Designing a Minibinder for a DUF3151 Domain-Containing Protein

A surface that mixes hydrocarbon with charge poses a chemical problem: a binder must cover the nonpolar parts without stranding charged groups away from water. The target here, a DUF3151 domain-containing protein from Actinomycetota, offers such a surface, largely helical and bearing both acids and bases. All structures and outcomes below are computed, and none has been measured.

Target sequence: MSDEALVDALSQAVISGRRDAVAAVVADWPRHLAGWACLGDLGRDPMESYAAYRVGYHRGLDRLRQSGWRGSGYVRWQHPTNRGFLRSLAGLARIADLIGEQDEAERCELFLHQLDPGWSHTLLEEST

Starting binder sequence: NEEEDDENDPELQALLAAAAGPDLPSPDEQFRMFERAVDRAGRNQRKFARALDAYVTLLKRYPARKRQ

Structure prediction before any mutation:
Amino acid sequence: MSDEALVDALSQAVISGRRDAVAAVVADWPRHLAGWACLGDLGRDPMESYAAYRVGYHRGLDRLRQSGWRGSGYVRWQHPTNRGFLRSLAGLARIADLIGEQDEAERCELFLHQLDPGWSHTLLEEST
Amino acid sequence: NEEEDDENDPELQALLAAAAGPDLPSPDEQFRMFERAVDRAGRNQRKFARALDAYVTLLKRYPARKRQ
Repeated sequence: MSDEALVDALSQAVISGRRDAVAAVVADWPRHLAGWACLGDLGRDPMESYAAYRVGYHRGLDRLRQSGWRGSGYVRWQHPTNRGFLRSLAGLARIADLIGEQDEAERCELFLHQLDPGWSHTLLEEST
Repeated sequence: NEEEDDENDPELQALLAAAAGPDLPSPDEQFRMFERAVDRAGRNQRKFARALDAYVTLLKRYPARKRQ
């Protein structure tokens, strides 16, 4: 298990700013939620971003449920293991707003605040 | 021979066929097809890229209807 290799590869790909580099890391580690979130950030269009964020969100939700989450516990940004999931959900909210799906954007935003009562989109700026 | 490997990948082929066909699977089925294709692709970055492009194609057909 090479957690340092994954973290280094993703960090290098993100620093490069190259979507293809991030996509290659995601292909090598498709269970890493933060990788999907990073790919979503670099999507070539809103639908490519949505596709990546949806994987990070859906697999993140599966992981939470497998660990005992039943829909009411907090999932806070301060814990780094939650950040890939939260970034993905925030990404879905952003895309929903961008493409005019306002009910979905609001649902995602409400869910973010349910999961982390201190949620603010400025938290995304801390990821360096 | 890499193209032959793609042609023998049933999950990738099903997703590609859905993206090219006239019938639009439900959003949940589109996602499940995409998940299966990327999981089967493993570390094959070409298959991964094709699967992602196909899923994005399907997504673009779906949101276009909402702009009406």

The 68-residue binder meets the target through its third and fourth helices. Each variant is made from, and compared with, the best design so far, called the template. Mutations are always in the binder, and target residues are identified as such.

Variant 1. Valine 56 is changed to arginine. The valine, in helix 4, rests against the target's Met47 and Glu48. The variant underperforms severely in silico and is discarded. The model finds no reliable binding arrangement, so new contacts cannot be assigned. Although arginine could in principle pair with the glutamate, its long, charged side chain probably fits poorly where a compact hydrocarbon sat.

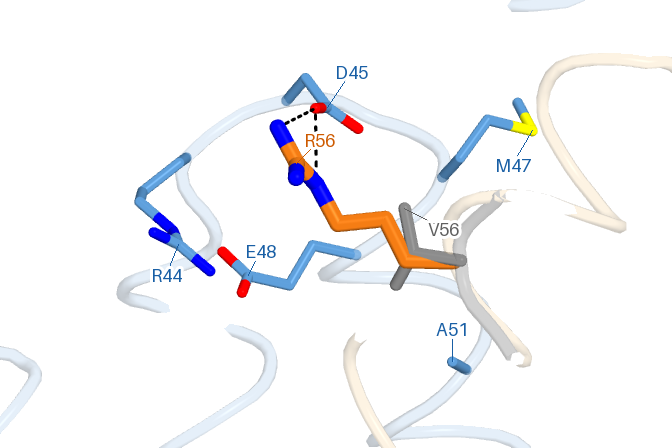
Valine 56 to arginine near the target's Met47 and Glu48, with the old side chain gray, the new one orange and target residues blue. Dashes in these pictures mark polar contacts in a single prediction; the description keeps to bonds found in a majority of the models.

Variant 2. Glutamine 45, which lies against the target's Ala24 and Ala27 from helix 4, is changed to leucine. The mutation is predicted to be neutral, and the template stands. Leucine covers the target's Ala23 and Ala24, while the binder's Arg43 gains a salt bridge to the target's Asp28. The glutamine amide appears dispensable beside these small nonpolar residues.

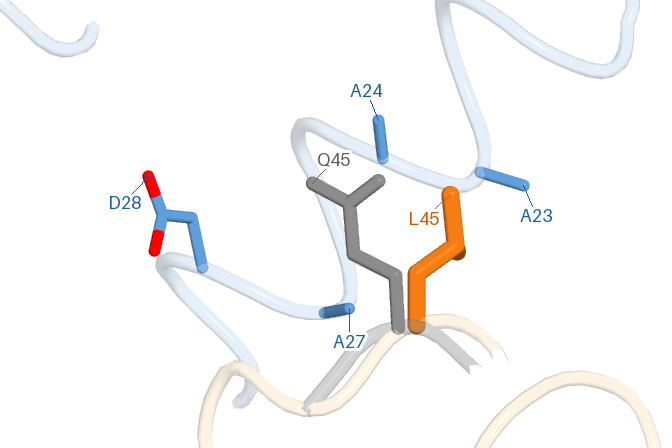
Glutamine 45 to leucine, with the target's Ala23, Ala24, Ala27 and Asp28.

Variant 3. The same glutamine 45, over the target's alanines, is changed to aspartate. By the model, this variant is far less likely to bind, and it is rejected. Aspartate still touches the target's Ala24 but brings a negative charge close to the target's Asp28. Since uncharged leucine is tolerated, repulsion between the carboxylates is the likely cause.

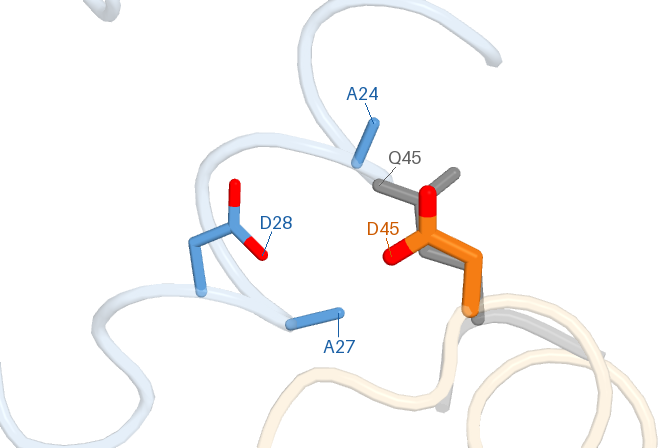
Glutamine 45 to aspartate, with the target's Ala24, Ala27 and Asp28.

Variant 4. Four mutations are combined: aspartate 28 to glutamate, aspartate 39 to tyrosine, aspartate 53 to arginine and leucine 59 to isoleucine. The aspartates form salt bridges with the target's Arg54, Arg59 and Arg44, respectively, and the leucine contacts its Met47, Tyr50 and Ala51. The set is predicted to be strongly deleterious and is dropped. No dependable model of the complex emerges. Placing arginine where an acid faced the target's Arg44 is one plausible cause, but no mutation can be singled out.

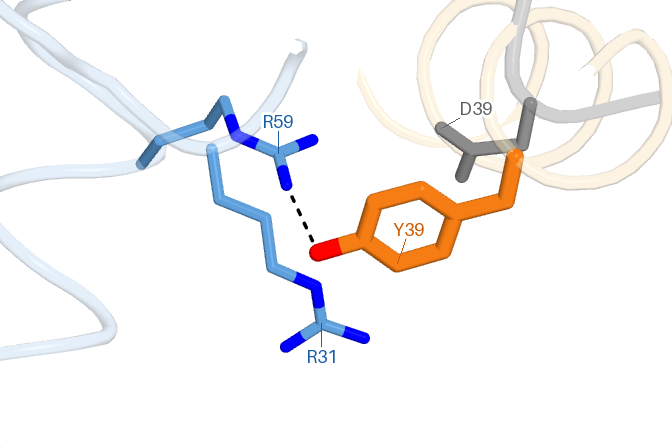
Aspartate 39 to tyrosine, with the target's Arg31 and Arg59.

Variant 5. Proline 63, in helix 4, has no stable contact with the target and is changed to phenylalanine. The variant outperforms the template in silico and replaces it. The new ring lies against the target's Met47, Tyr50, Ile99 and Glu101. The gain probably comes from covering a largely nonpolar patch that proline leaves unused; removing proline may also favor the helix.

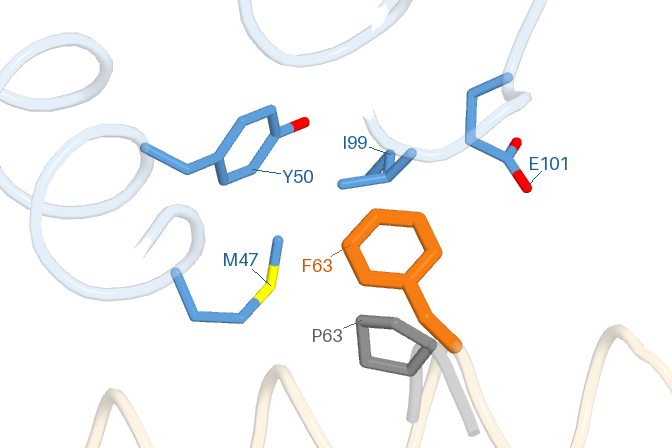
Proline 63 to phenylalanine, with the target's Met47, Tyr50, Ile99 and Glu101.

Variant 6. The mutations are aspartate 28 to threonine, aspartate 53 to glutamate, lysine 60 to alanine and lysine 66 to isoleucine. The original residues form salt bridges with the target's Arg54, Arg44, Asp45 and Glu101, in that order, and Lys60 also leans on the target's Met47. The model rates this variant less likely to bind, so it is set aside. All those bridges disappear, even where glutamate preserves the charge. Their combined loss may explain the result, although the individual costs are unknown.

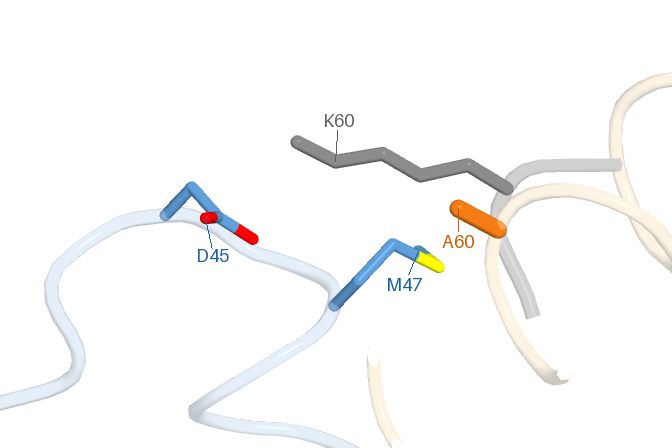
Lysine 60 to alanine, with the target's Asp45 and Met47.

Variant 7. Phenylalanine 31, in helix 3, is changed to aspartate. Its ring contacts the target's Arg54, Val55 and His58. The mutation is predicted to be beneficial and enters the template. Aspartate forms a salt bridge with the target's Arg54 and a hydrogen bond with its His58, though the binder's Glu35 loses its bridge to the target's Arg59. A small polar group seems to suit these polar neighbors better than an aromatic ring does.

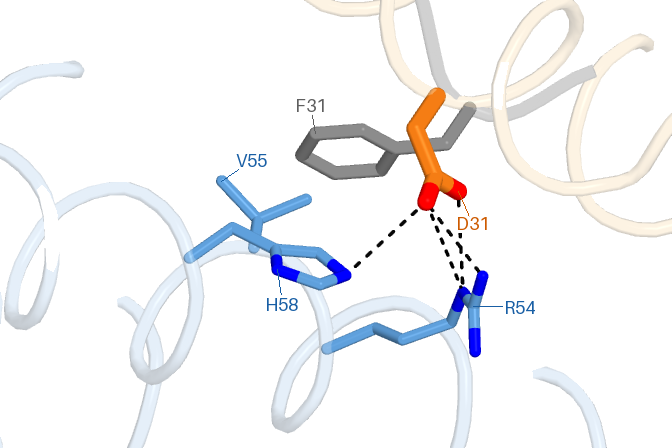
Phenylalanine 31 to aspartate, with the target's Arg54, Val55 and His58.

Variant 8. This variant changes glutamate 7 to alanine, aspartate 31 to asparagine, glutamine 45 to arginine and tyrosine 55 to glutamine. Glu7 has no lasting target contact. Asp31 engages the target's Arg54 and His58, Gln45 touches its Ala27 and hydrogen-bonds to its Ala24 backbone, and Tyr55 covers its Ala51. The combination outperforms the template in silico, and all four mutations are carried forward. Arg45 forms a salt bridge with the target's Asp28, while Asn31 nestles against its Arg54, Val55 and His58. Gln55 only grazes the target's Ala51, and Ala7 stays out of the interface. The new bridge is a plausible contributor, given the penalty for an acid at position 45, but its effect is not isolated.

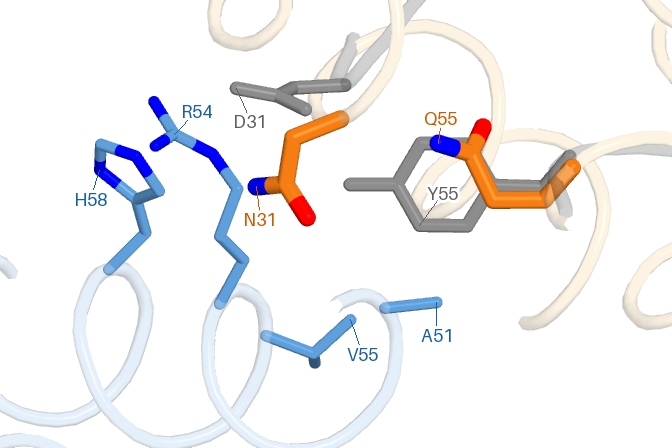
Aspartate 31 to asparagine and tyrosine 55 to glutamine, with the target's Ala51, Arg54, Val55 and His58.

Variant 9. Aspartate 39, in helix 3, now bridges to the target's Arg31 and Arg59, and is changed to tyrosine on its own. The predicted effect is neutral, leaving the template unchanged. Tyrosine lies against the target's Pro30 and Arg31 and hydrogen-bonds to its Arg59, which may compensate for the lost charge pairing. This points to the other mutations in variant 4, although that variant used an earlier template.

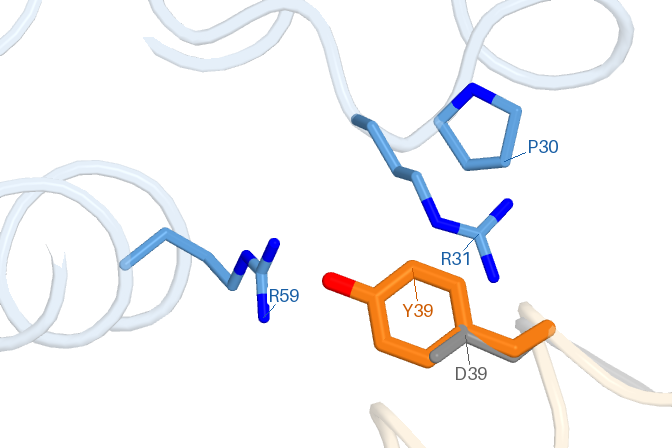
Aspartate 39 to tyrosine, with the target's Pro30, Arg31 and Arg59.

Variant 10. Asparagine 31, in contact with the target's Arg54, Val55 and His58, is changed to serine. The variant matches the template in silico and is not adopted. Serine touches the target's Arg54 and hydrogen-bonds to its His58. Small size and polarity may therefore matter more here than a particular functional group.

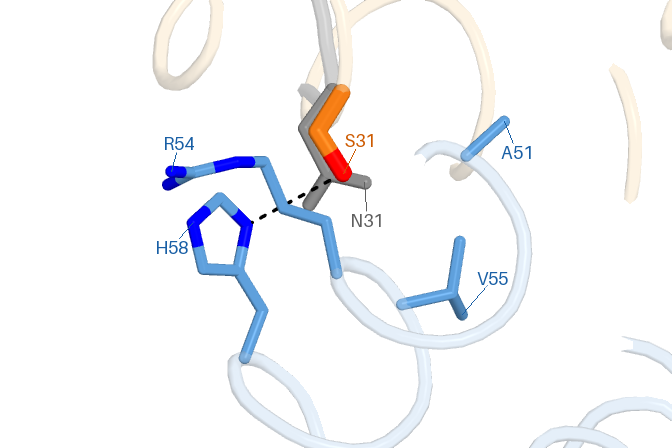
Asparagine 31 to serine, with the target's Ala51, Arg54, Val55 and His58.

Variant 11. Leucine 52, which rests on the target's Glu48 from helix 4, is changed to glutamate. Binding becomes much less likely by the model, and the leucine is retained. The variant cannot be placed on the target with confidence. A reasonable inference is that the mutation both removes nonpolar packing and sets one acid against another.

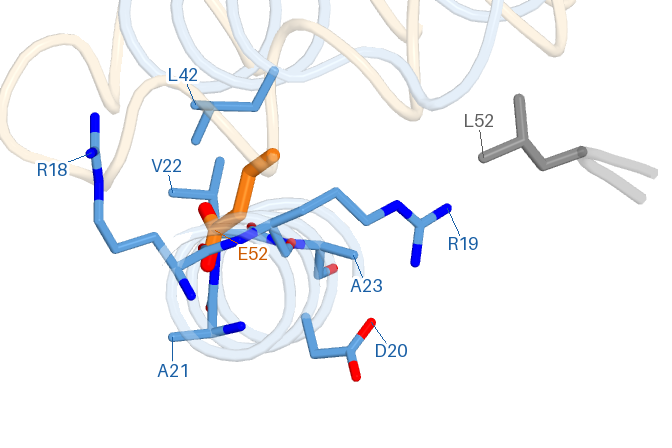
Leucine 52 to glutamate, with the variant overlaid on the template's pose and the target's Arg18 through Ala23 and Leu42 drawn.

Variant 12. Valine 56, still against the target's Met47 and Glu48, is changed to isoleucine. In silico the variant performs about as well as the template, which is kept. Isoleucine touches the same residues, although the binder's Leu52 slips away from the target's Glu48. Taken with the arginine result, this suggests that the position accepts a little more bulk if the side chain stays branched and nonpolar.

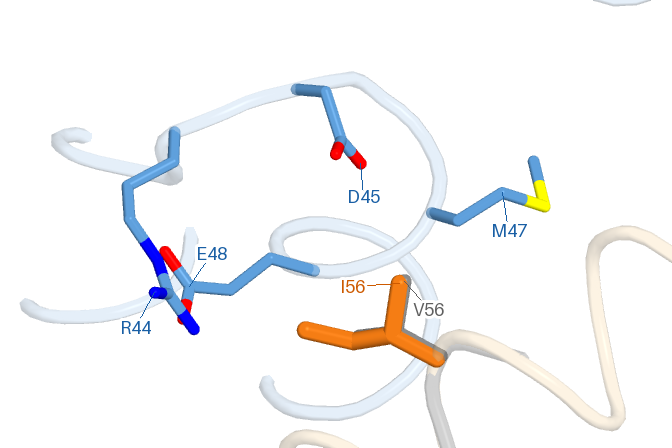
Valine 56 to isoleucine, with the target's Arg44, Asp45, Met47 and Glu48.

Variant 13. Proline 27, in helix 3, sits against the target's Arg54 and is changed to tyrosine. The mutation is predicted to be deleterious and is not kept. Tyrosine touches and hydrogen-bonds to the target's Tyr50 and Arg54. Meanwhile, the binder's Asp28, Asn31 and Glu35 lose interactions with the target's His58, Val55 and Arg59, respectively. The larger residue may shift the helix, so that its own new contacts come at its neighbors' expense.

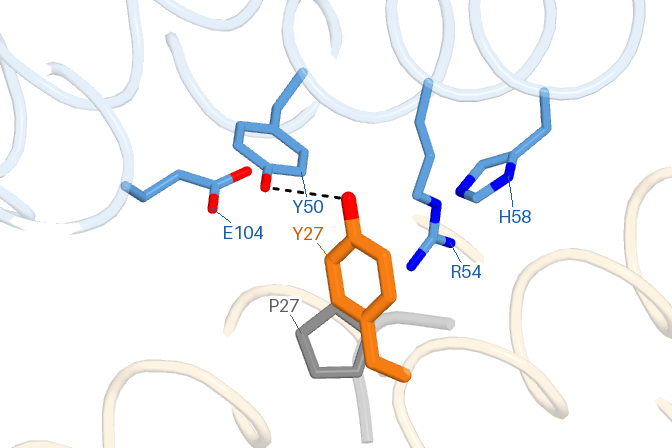
Proline 27 to tyrosine, with the target's Tyr50, Arg54, His58 and Glu104.

Variant 14. The binder's aspartate 28 is changed to tyrosine. In helix 3, the aspartate forms a salt bridge with the target's Arg54 and a hydrogen bond with its His58. The model finds the variant about equally likely to bind, and the template remains. Tyrosine gives up both interactions and instead lies against the histidine. Either that packing compensates, or the original interactions contribute little.

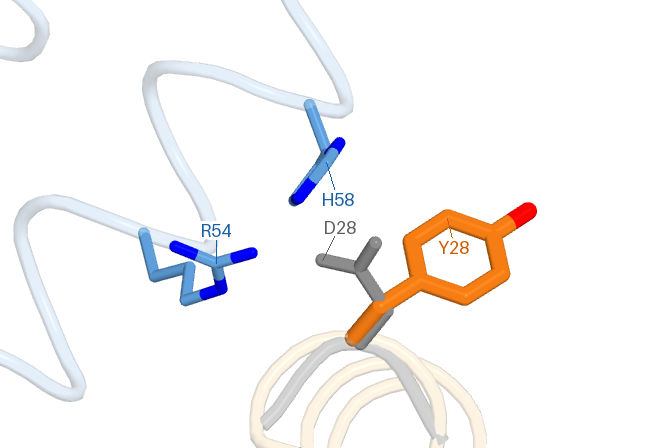
The binder's aspartate 28 to tyrosine, with the target's Arg54 and His58.

Variant 15. The same aspartate 28, paired with the target's Arg54 and His58, is changed to asparagine. This mutation is predicted to be neutral and is not carried forward. The amide hydrogen-bonds to both target residues. Together with the tyrosine result, this indicates that the position does not need a negative charge.

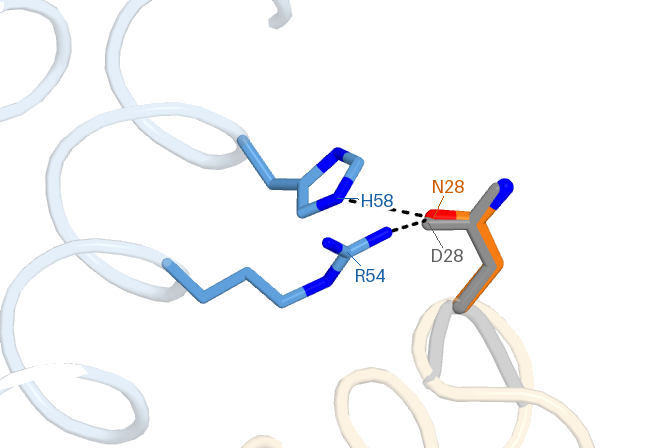
The binder's aspartate 28 to asparagine, with the target's Arg54 and His58.

Variant 16. The changes are asparagine 31 to methionine, phenylalanine 34 to leucine, arginine 45 to histidine and lysine 66 to arginine. Asn31 contacts the target's Arg54, Val55 and His58, and Phe34, also in helix 3, contacts its Trp36 and Val55. Arg45 and Lys66 pair with the target's Asp28 and Glu101. The variant underperforms in silico, and the template is retained. Leu34 no longer reaches the target's Trp36, and Met31 loses its contact with the target's Val55. His45 trades the salt bridge for a hydrogen bond, whereas Arg66 preserves its pairing. Poorer nonpolar packing is a possible cause, but cannot be separated from the other changes.

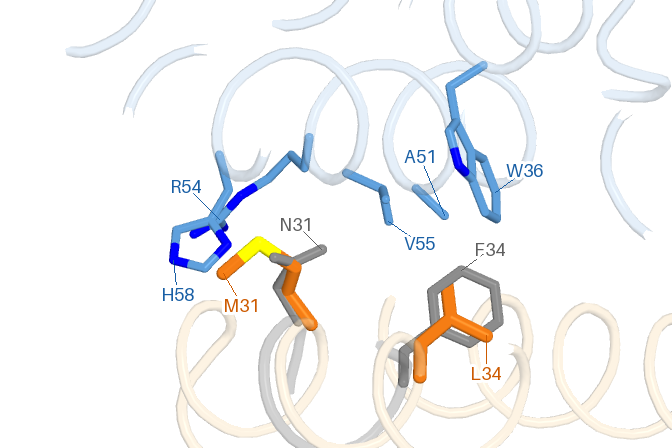
Asparagine 31 to methionine and phenylalanine 34 to leucine, with the target's Trp36, Ala51, Arg54, Val55 and His58.

Variant 17. Here the mutations are proline 27 to leucine, phenylalanine 34 to serine, arginine 45 to tyrosine and leucine 59 to glycine. On the target, Pro27 touches Arg54, Phe34 covers Trp36 and Val55, Arg45 pairs with Asp28, and Leu59 meets Met47, Tyr50 and Ala51. The combination is predicted to be deleterious and is discarded. Ser34 loses steady contact, Leu27 and Gly59 only brush the surface, and Tyr45 covers the target's Ala23 and Ala24 without a salt bridge. Lost hydrophobic contact probably contributes, and glycine may weaken helix 4, but the blame cannot be apportioned.

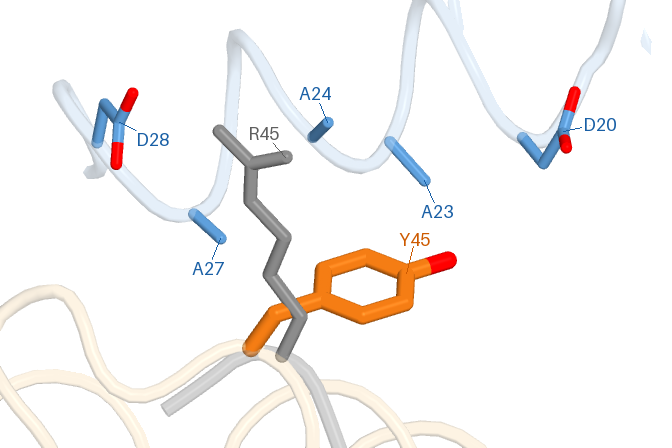
Arginine 45 to tyrosine, with the target's Asp20, Ala23, Ala24, Ala27 and Asp28.

The best design overall is variant 8, which far outperforms the starting binder in silico and has a confidently predicted interface. Relative to the start, it carries Ala7, Asn31, Arg45, Gln55 and Phe63.

Final binder sequence: NEEEDDANDPELQALLAAAAGPDLPSPDEQNRMFERAVDRAGRNRRKFARALDAQVTLLKRYFARKRQ

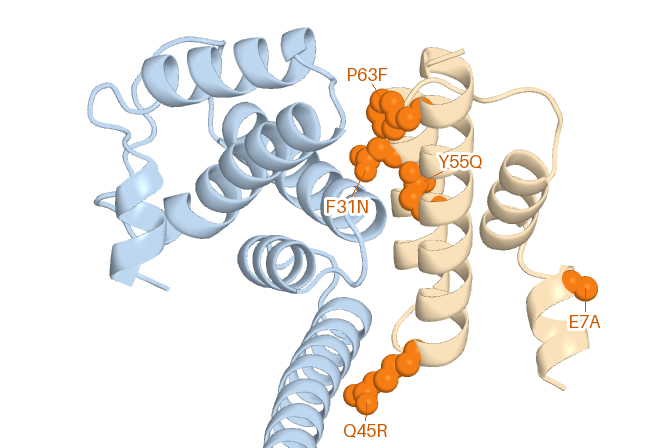
The final complex, with the target pale blue, the binder pale orange and side chains that differ from the start shown as orange spheres.

For this target, the predictions favor a nonpolar face on helix 4: leucine at binder position 52, valine or isoleucine at 56, and phenylalanine at 63 to cover the target's Met47, Tyr50 and Ile99. The binder's Phe34, Phe48 and Leu59 complete the modelled hydrophobic interface, with both phenylalanines against the target's Trp36. The case for these three is less direct, since Phe48 is never mutated and the others change only in combinations.

Around this core, the predictions favor a small polar residue at binder position 31, facing the target's Arg54 and His58, and proline over tyrosine at 27. Position 45 appears to suit arginine or an uncharged residue beside the target's Asp28. Binder positions 28 and 39 each tolerate loss of their charge, whereas removing the salt bridges at 28, 53, 60 and 66 together is disfavored. The clearest mutations to avoid, by the model, are aspartate at 45 and glutamate at 52, which put acids beside target acids, and arginine at 56, which puts a long, charged side chain into the nonpolar face.